# Reading a minibinder's interface with a DUF3024 family protein

The starting design is a helical minibinder of 94 residues that lies mainly against the strands of its target, a DUF3024 family protein from Paraperlucidibaca. All structures and outcomes here are computed, and none comes from a binding experiment.

Target sequence: MMDSRLQTRVKDHLDVLMADIRPQPSERKNHDFSYRLSEALFIIEKQEPHENSDVITSTPLVKVLHLEEPEAWALYVLNDESNWQAYETTSTAADLAQALVAVRSIIASKASEQLIGDNV

Starting binder sequence: SRREIAKRVNELMMEMQMLDDEEQTEQQEELLRVLGFDPEEVAGYSEEEIEELQEEVNAILEDLGFTKKQQRLTFGLIKKYIRRQQRRRRQQQQ

This is the structural model for those sequences.
């Protein structure tokens, strides 16, 4: 599990990631991104508008598990059956920076899929 | 209200993503209750009843505004609960 120092480092990197990937403010009503962080893992989630305007629903995009001894970061994506599957391109990363490069690639590919159709 | 139910379903869904499968039982049971189903009854469903449950759950989630992808994710968690309970019941009978 991550100690509090590591969790703070991860949080800081994830805050930077959010600043980089969140859409322009005018587009955030159509989709957005956020994350969840625990002692064991973090998840990046896509947020989508509900037909009834007050509710935002979430879809997890990527899960990153912290492994110990030796330290590594395991990456998982949802498959078509909505089960977590190891990310074949980068199933593990040796450090957080490498893990976040893979995370950015996953998010970019998912964002492309989400832009099918109109920009609203 | 429908809004409160949708928020609770979304919260439970995302909480479960942060947990190992064995740790999710309470959240899976609460999800079923929020959607209007009895977890103990559902745990004993036949394959035909599971298919009917899926249709009913998806219709509820559609009405609440969840996408098809979100519906698949949600029912996947319910199905994992049912399969886990079926295995436990078979083991207890041996």
């Amino acid at each position: 599990m991550m100690d509090s120092r590591l969790q703070t480092r991860v949080k800081d990197h994830l805050d930077v990631l959010m600043a980089d990937i969140r859409p322009q403010p005018s587009e955030r009503k159509n989709h957005d991104f956020s994350y969840r962080l625990s002692e064991a893992l973090f998840i990046i989630e896509k947020q989508e508008p509900h037909e009834n305007s007050d509710v935002i629903t979430s879809t997890p995009l990527v899960k990153v598990l912290h492994l110990e001894e030796p330290e590594a970061w395991a990456l998982y994506v949802l498959n078509d059956e909505s089960n977590w599957q190891a990310y074949e391109t980068t199933s593990t990363a040796a450090d957080l920076a490498q893990a976040l490069v893979a995370v950015r690639s996953i998010i970019a590919s998912k964002a492309s899929e989400q832009l099918i159709g109109d920009n609203v | 209200s429908r809004r409160e139910i949708a928020k609770r379903v979304n919260e439970l869904m995302m909480e479960m993503q942060m947990l190992d499968d064995e740790e999710q039982t309470e959240q899976q049971e609460e999800l079923l209750r929020v959607l209007g189903f009895d977890p103990e009854e559902v745990a004993g469903y036949s394959e035909e009843e599971i298919e009917e449950l899926q249709e009913e759950v998806n219709a509820i989630l559609e009405d609440l505004g969840f996408t098809k992808k979100q519906q698949r994710l949600t029912f996947g968690l319910i199905k994992k609960y049912i399969r886990r309970q079926q295995r436990r019941r078979r083991q207890q009978q041996q």

Along the binder's helix 1, R3, N10, M14, Q17 and M18 face the target. From helix 5, Q70 hydrogen-bonds to the target's T57, S58 and T59, while L73 rests on its P60 and S82. Between them, the binder's F66 lies against target T57, and the backbone of binder L64 and G65 bonds to target H50.

Every mutation is in the binder. Each variant is made from the running best, initially the starting design, and compared with it.

## 1. Position 10

What does N10->R in helix 1 do to predicted binding?

Prediction: It is expected to hurt badly, and the starting design stays the running best. N10 packs against the target's T57 and S58, hydrogen-bonding to both the side chain and backbone of S58. With arginine, no reliable binding pose emerges. An amide can donate and accept hydrogen bonds at short range, and the long, charged arginine probably cannot fit so close to the strand.

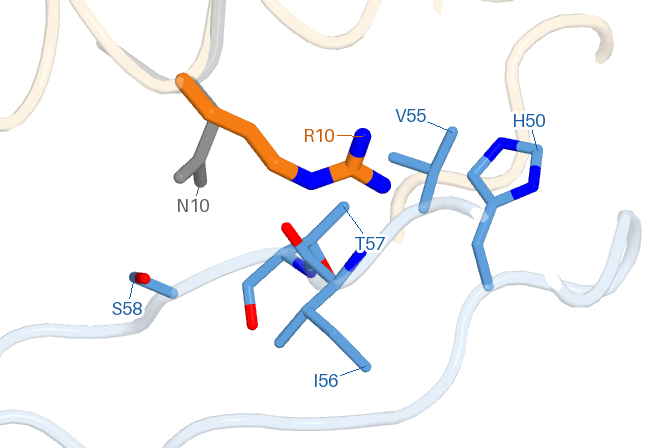
N10->R, laid onto the earlier design's pose near target I56, T57 and S58, with the old side chain gray, the new one orange and target residues blue. Only one of the repeated predictions is pictured each time, with dashes for its possible hydrogen bonds; the text counts only contacts that most of the models share.

## 2. Position 10

How does a smaller polar residue fare, with N10->T?

Prediction: This variant is a far poorer predicted binder and is dropped. It cannot be placed on the target with confidence. Threonine has a hydroxyl, but it is shorter than asparagine and branches next to the backbone, so it may be unable to reproduce the bonds to target S58.

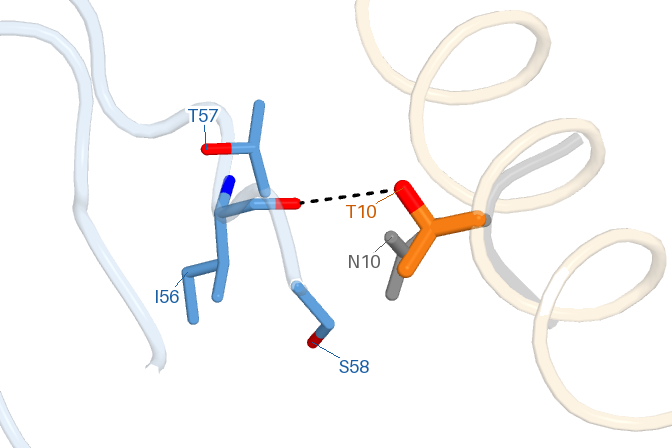
N10->T beside target I56, T57 and S58.

## 3. Positions 3 and 10

What happens when R3->D and N10->D put two acids in helix 1?

Prediction: The pair comes out behind in the prediction and is not kept. R3 packs on the target's D54 and V55 and forms a salt bridge with D54. D3 keeps V55 and hydrogen-bonds to target S53, but the bridge is gone. D10, shaped much like asparagine, retains the target's T57 and the bond to the S58 backbone, yet loses the bond to that serine's side chain. Either loss could account for the decline.

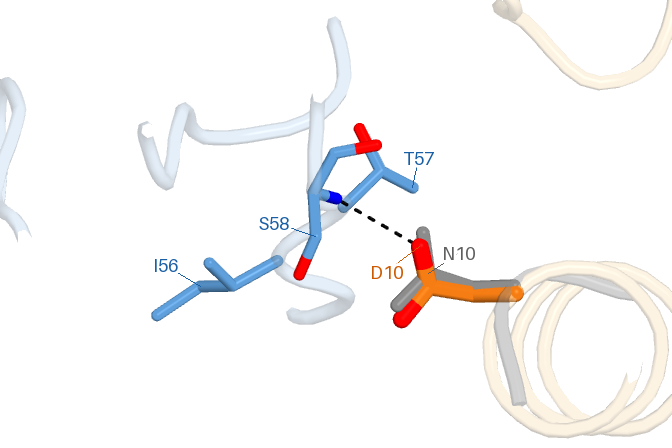
N10->D beside target I56, T57 and S58.

## 4. Positions 72 and 73

How does helix 5 respond to R72->E with L73->N?

Prediction: The variant is predicted to bind much more weakly and is discarded. R72 only grazes the target's D80 and S82, while L73 packs on its P60 and S82. After the change, the pose is too uncertain to read. Asparagine may be too polar to cover the proline ring, and glutamate may be repelled by target D80, but their effects cannot be separated.

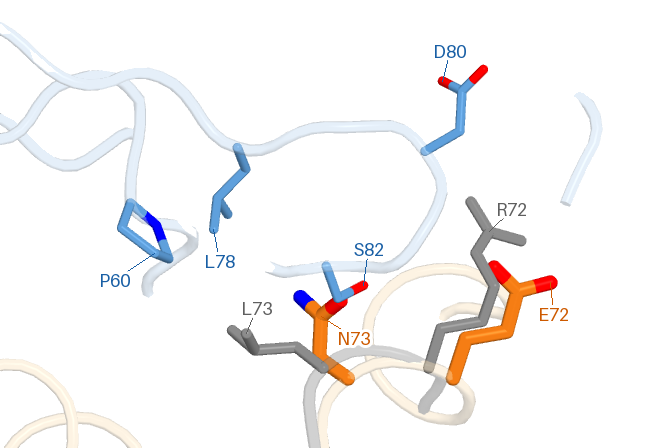
L73->N and R72->E near target P60, L78, D80 and S82.

## 5. Position 3

What is the effect of R3->F, which puts an aromatic ring early in helix 1?

Prediction: It is predicted to be very harmful, so R3 stays. No dependable pose remains. Phenylalanine cannot replace the salt bridge to target D54, but variant 3 also lacks that bridge and still docks. A bulky nonpolar ring may therefore be an added problem beside this acidic loop.

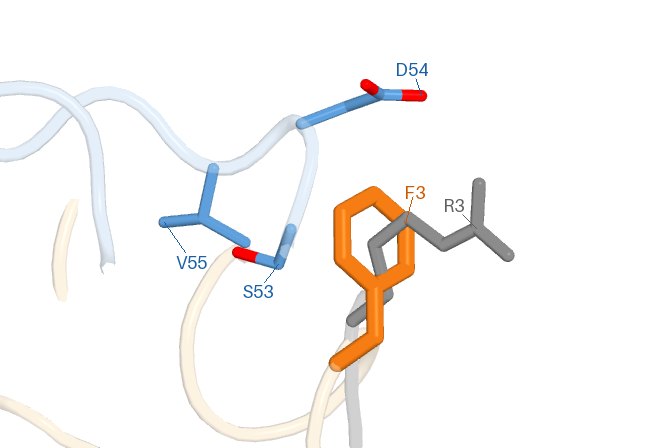
R3->F near target S53, D54 and V55.

## 6. Positions 64 and 69

What follows from L64->I in helix 4 together with K69->E in helix 5?

Prediction: The combination is expected to hurt and is set aside. I64 keeps the backbone hydrogen bond to target H50, as expected for a bond that needs no particular side chain. K69 only brushes target S82, whereas E69 packs on target T59. Elsewhere, the binder's N10 loses its bond to the side chain of target S58. That loss may contribute, though neither mutation can be singled out.

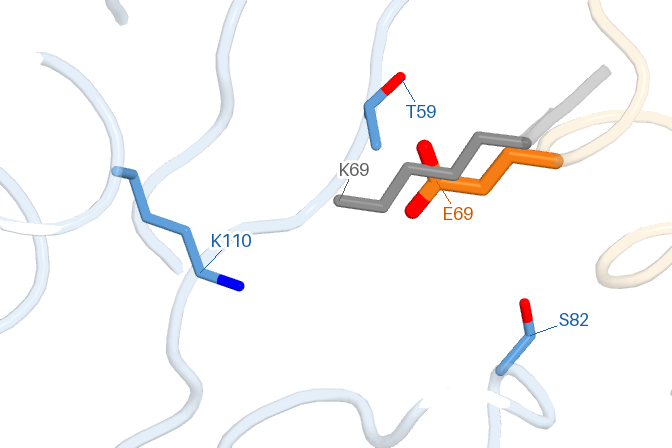
K69->E near target T59, S82 and K110.

## 7. Position 69

How does the nonpolar substitution K69->L fare alone?

Prediction: It is a poorer predicted binder, leaving the starting design in place. Leucine exchanges lysine's faint contact with target S82 for packing on target T59. The contacts do not explain the setback, but they show that added packing need not improve a prediction.

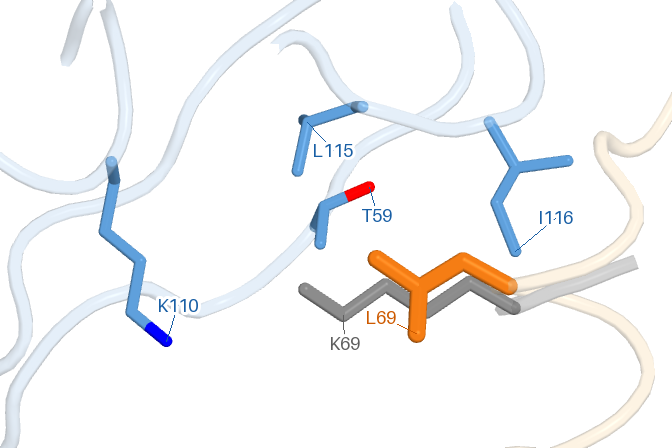
K69->L with target T59, K110, L115 and I116.

## 8. Position 69

What about leucine's isomer, with K69->I?

Prediction: This variant is predicted to bind more tightly and becomes the running best. I69 only skims the target's T59 and S82, and the binder's N10 gains a hydrogen bond to the backbone of target I56. Both variants that pack position 69 against T59 fall behind, so isoleucine's branching may allow a more comfortable fit. That is a tentative inference from very light contacts.

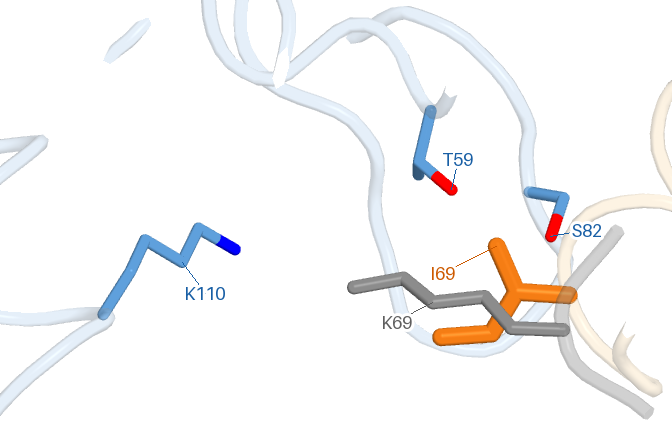
K69->I near target T59, S82 and K110.

## 9. Positions 5 and 91

With I69 carried forward, what do I5->V in helix 1 and Q91->G in helix 5 do?

Prediction: They are predicted to be harmless but bring no gain, and are not kept. Neither position holds a steady contact with the target, before or after. The bond from binder N10 to the target's I56 backbone disappears with little consequence, suggesting that it is not the main source of the advantage in variant 8.

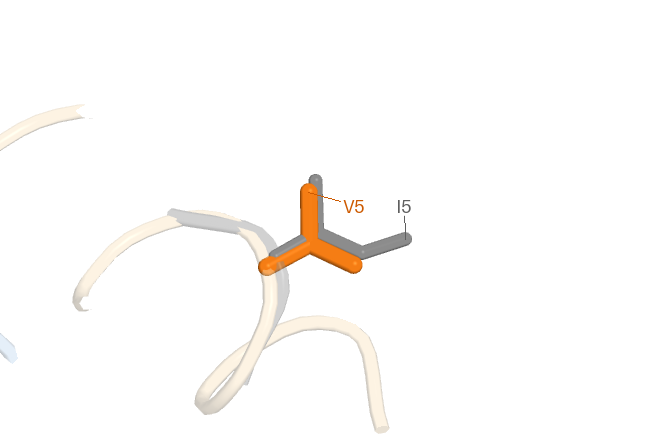
I5->V, with no target residue close enough to draw.

## 10. Position 72

What happens when R72->M removes a charge from helix 5?

Prediction: It comes out about level in the prediction, and the running best is unchanged. R72 lightly touches the target's D80, E81 and S82, while methionine packs on E81. The binder's N10 again loses its bond to target I56. Despite the nearby acids, a positive charge seems unnecessary here, so the large drop in variant 4 probably involves more than losing arginine.

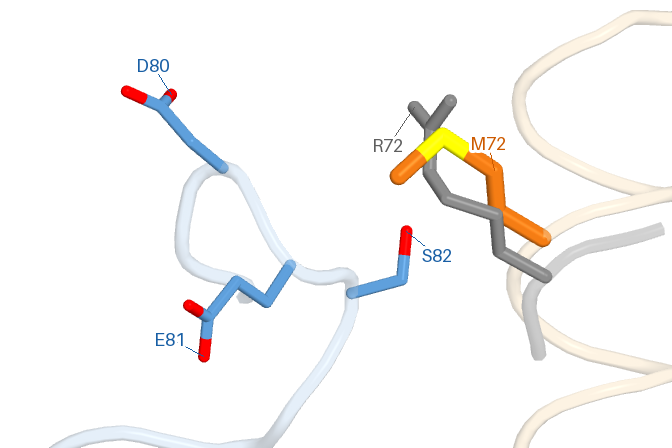
R72->M near target D80, E81 and S82.

## 11. Position 56

Does E56->Q in the binder's helix 4 change the picture?

Prediction: Predicted binding is essentially unchanged, and the mutation is not adopted. Neither the acid nor the amide makes lasting contact with the target. The bond between binder N10 and target I56 vanishes here too, which suggests it is marginal.

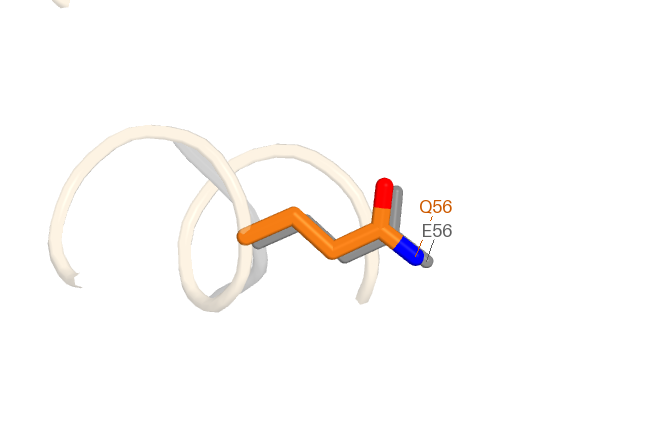
E56->Q, with no target residue near enough to show.

## 12. Positions 10 and 73

How do N10->H in helix 1 and L73->I in helix 5 fare together?

Prediction: The variant is predicted to bind more weakly and is dropped. H10 packs on the target's T57 and S58 and keeps both kinds of hydrogen bond to S58, though not the one to I56. I73 retains leucine's contact with target P60 and adds L78. With so much preserved, the contacts offer no clear cause, and either mutation could be responsible.

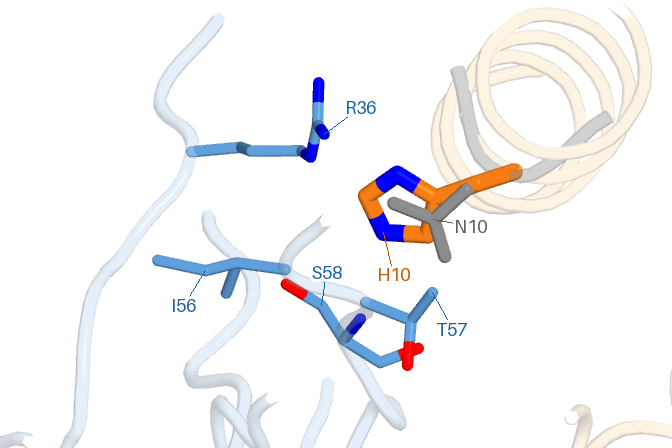
N10->H with target R36, I56, T57 and S58.

## 13. Positions 14 and 17

What is the result of M14->H with Q17->E in helix 1?

Prediction: The pair falls far behind in the prediction and is rejected. M14 lies across the target's R36, E45, S58 and P60. Q17 hydrogen-bonds to target W84 and makes a backbone bond with target K63. The variant has no trustworthy pose. Histidine may lack methionine's ability to mold to that surface, or a charge at position 17 may be costly beside tryptophan.

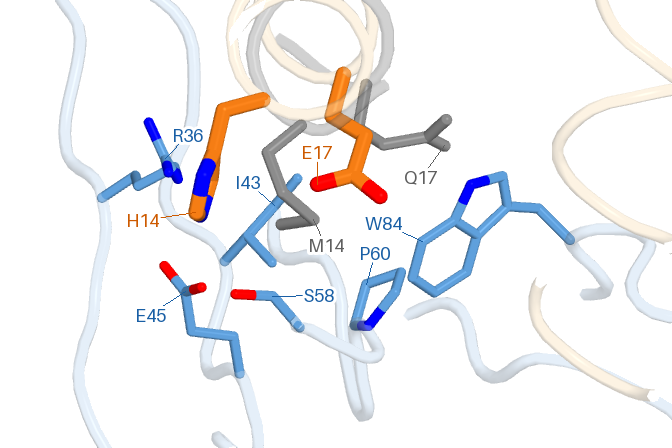
M14->H and Q17->E, laid onto the earlier design's pose near target R36, E45, S58, P60 and W84.

## 14. Positions 14 and 17

What if the same positions turn basic, with M14->K and Q17->R?

Prediction: This is expected to hurt severely, and neither mutation is kept. Again the binder finds no convincing placement. Lysine could in principle pair with target E45, but it would also approach target R36. Together, variants 13 and 14 suggest that this patch disfavors added charge or loss of methionine, without showing which matters more.

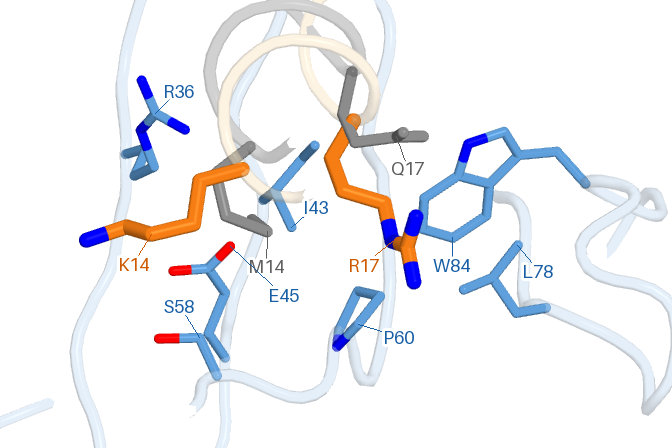
Q17->R and M14->K near target R36, I43, E45, P60, L78 and W84.

## 15. Positions 10 and 73

How does N10->A fare when paired with L73->I?

Prediction: It is a much poorer predicted binder, and the running best stands. No pose is well supported. Variant 12 also carries I73 and still docks, so the further decline points to alanine in place of histidine. A methyl group cannot hydrogen-bond to target S58. Asparagine, aspartate and histidine, which all retain a pose, each place a polar group at a similar distance from the backbone.

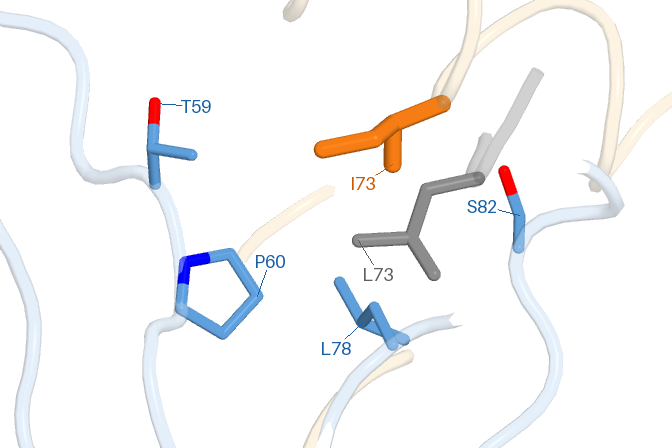
L73->I near target T59, P60, L78 and S82.

## 16. Position 18

What does M18->L, one nonpolar residue for another in helix 1, do?

Prediction: It is predicted to be strongly harmful, so M18 remains. Methionine packs on the target's R36, L37, S38, L41 and I43, whereas the leucine variant cannot be docked with confidence. Hydrophobicity alone appears insufficient. The site probably needs methionine's slender, flexible reach, which the shorter, forked leucine lacks.

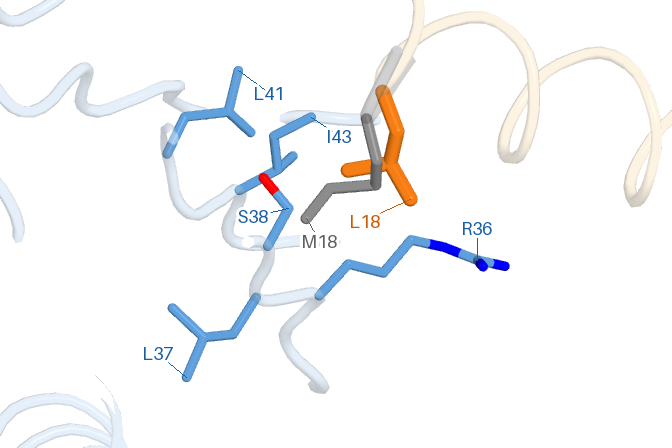
M18->L among target R36, L37, S38, L41 and I43.

## 17. Positions 17 and 68

What comes of Q17->F in helix 1 with K68->P in helix 5?

Prediction: The pair is expected to help and becomes the running best. Q17's polar links to target K63 and W84 give way to F17 packing on target P60, L78, S82 and W84, with a backbone hydrogen bond to W84. Position 68 has no steady target contact as either residue.

Elsewhere, binder Q70 gains packing on target T57, and binder L73 and K80 gain hydrogen bonds with target S82. Binder N10 loses its bond to target I56, and M18 lets go of target L37 and S38. An aromatic ring filling a largely nonpolar patch is a plausible reason for the gain. However, proline may also shape the start of helix 5, and neither mutation is tested alone.

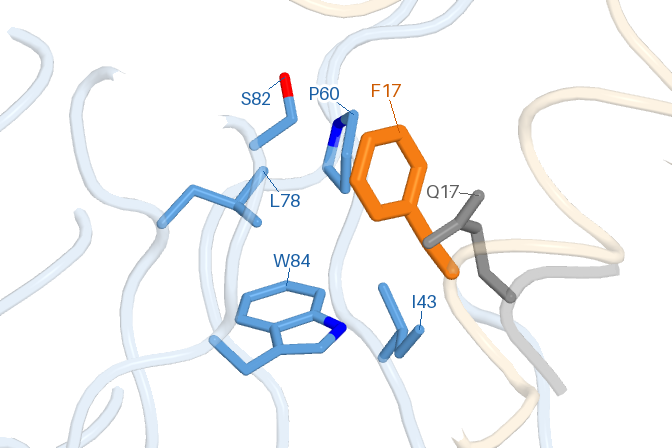
Q17->F with target I43, P60, L78, S82 and W84.

## The resulting design and what the target wants

The best design overall carries Q17->F, K68->P and K69->I. It is a far better predicted binder than the start, with a confidently modelled interface.

Final binder sequence: SRREIAKRVNELMMEMFMLDDEEQTEQQEELLRVLGFDPEEVAGYSEEEIEELQEEVNAILEDLGFTPIQQRLTFGLIKKYIRRQQRRRRQQQQ

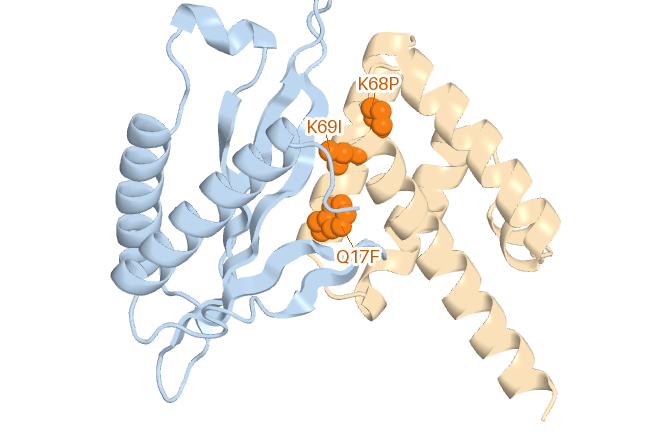
The whole final complex, with the target pale blue, the binder pale orange and side chains that differ from the start as orange spheres.

The predictions favor a binder whose helix 1 matches each part of the target surface: arginine at 3 for target D54, asparagine at 10 for target S58, and flexible methionine at 18 for target R36, L41 and I43. They also favor methionine at 14 and an aromatic ring at 17 against target P60, L78 and W84, although both positions are tested only in paired mutations.

In helix 5, the favored design has P68, a lightly touching I69, and leucine at 73 over target P60 and L78. Its Q70 bonds along target T57 to T59, and its K80 bonds to target S82 and N83. Neither of those is varied, nor are the packing residues F66 and L77. Binder positions 5, 56, 72 and 91 tolerate variants 9 to 11 without predicted benefit.

The predictions argue against phenylalanine at binder position 3, a long, very short or beta-branched residue at 10, and leucine at 18 or 69. They also disfavor the polar or charged pairs tried at 14 and 17 and at 72 and 73. On this target, side-chain shape appears to matter as much as chemical class.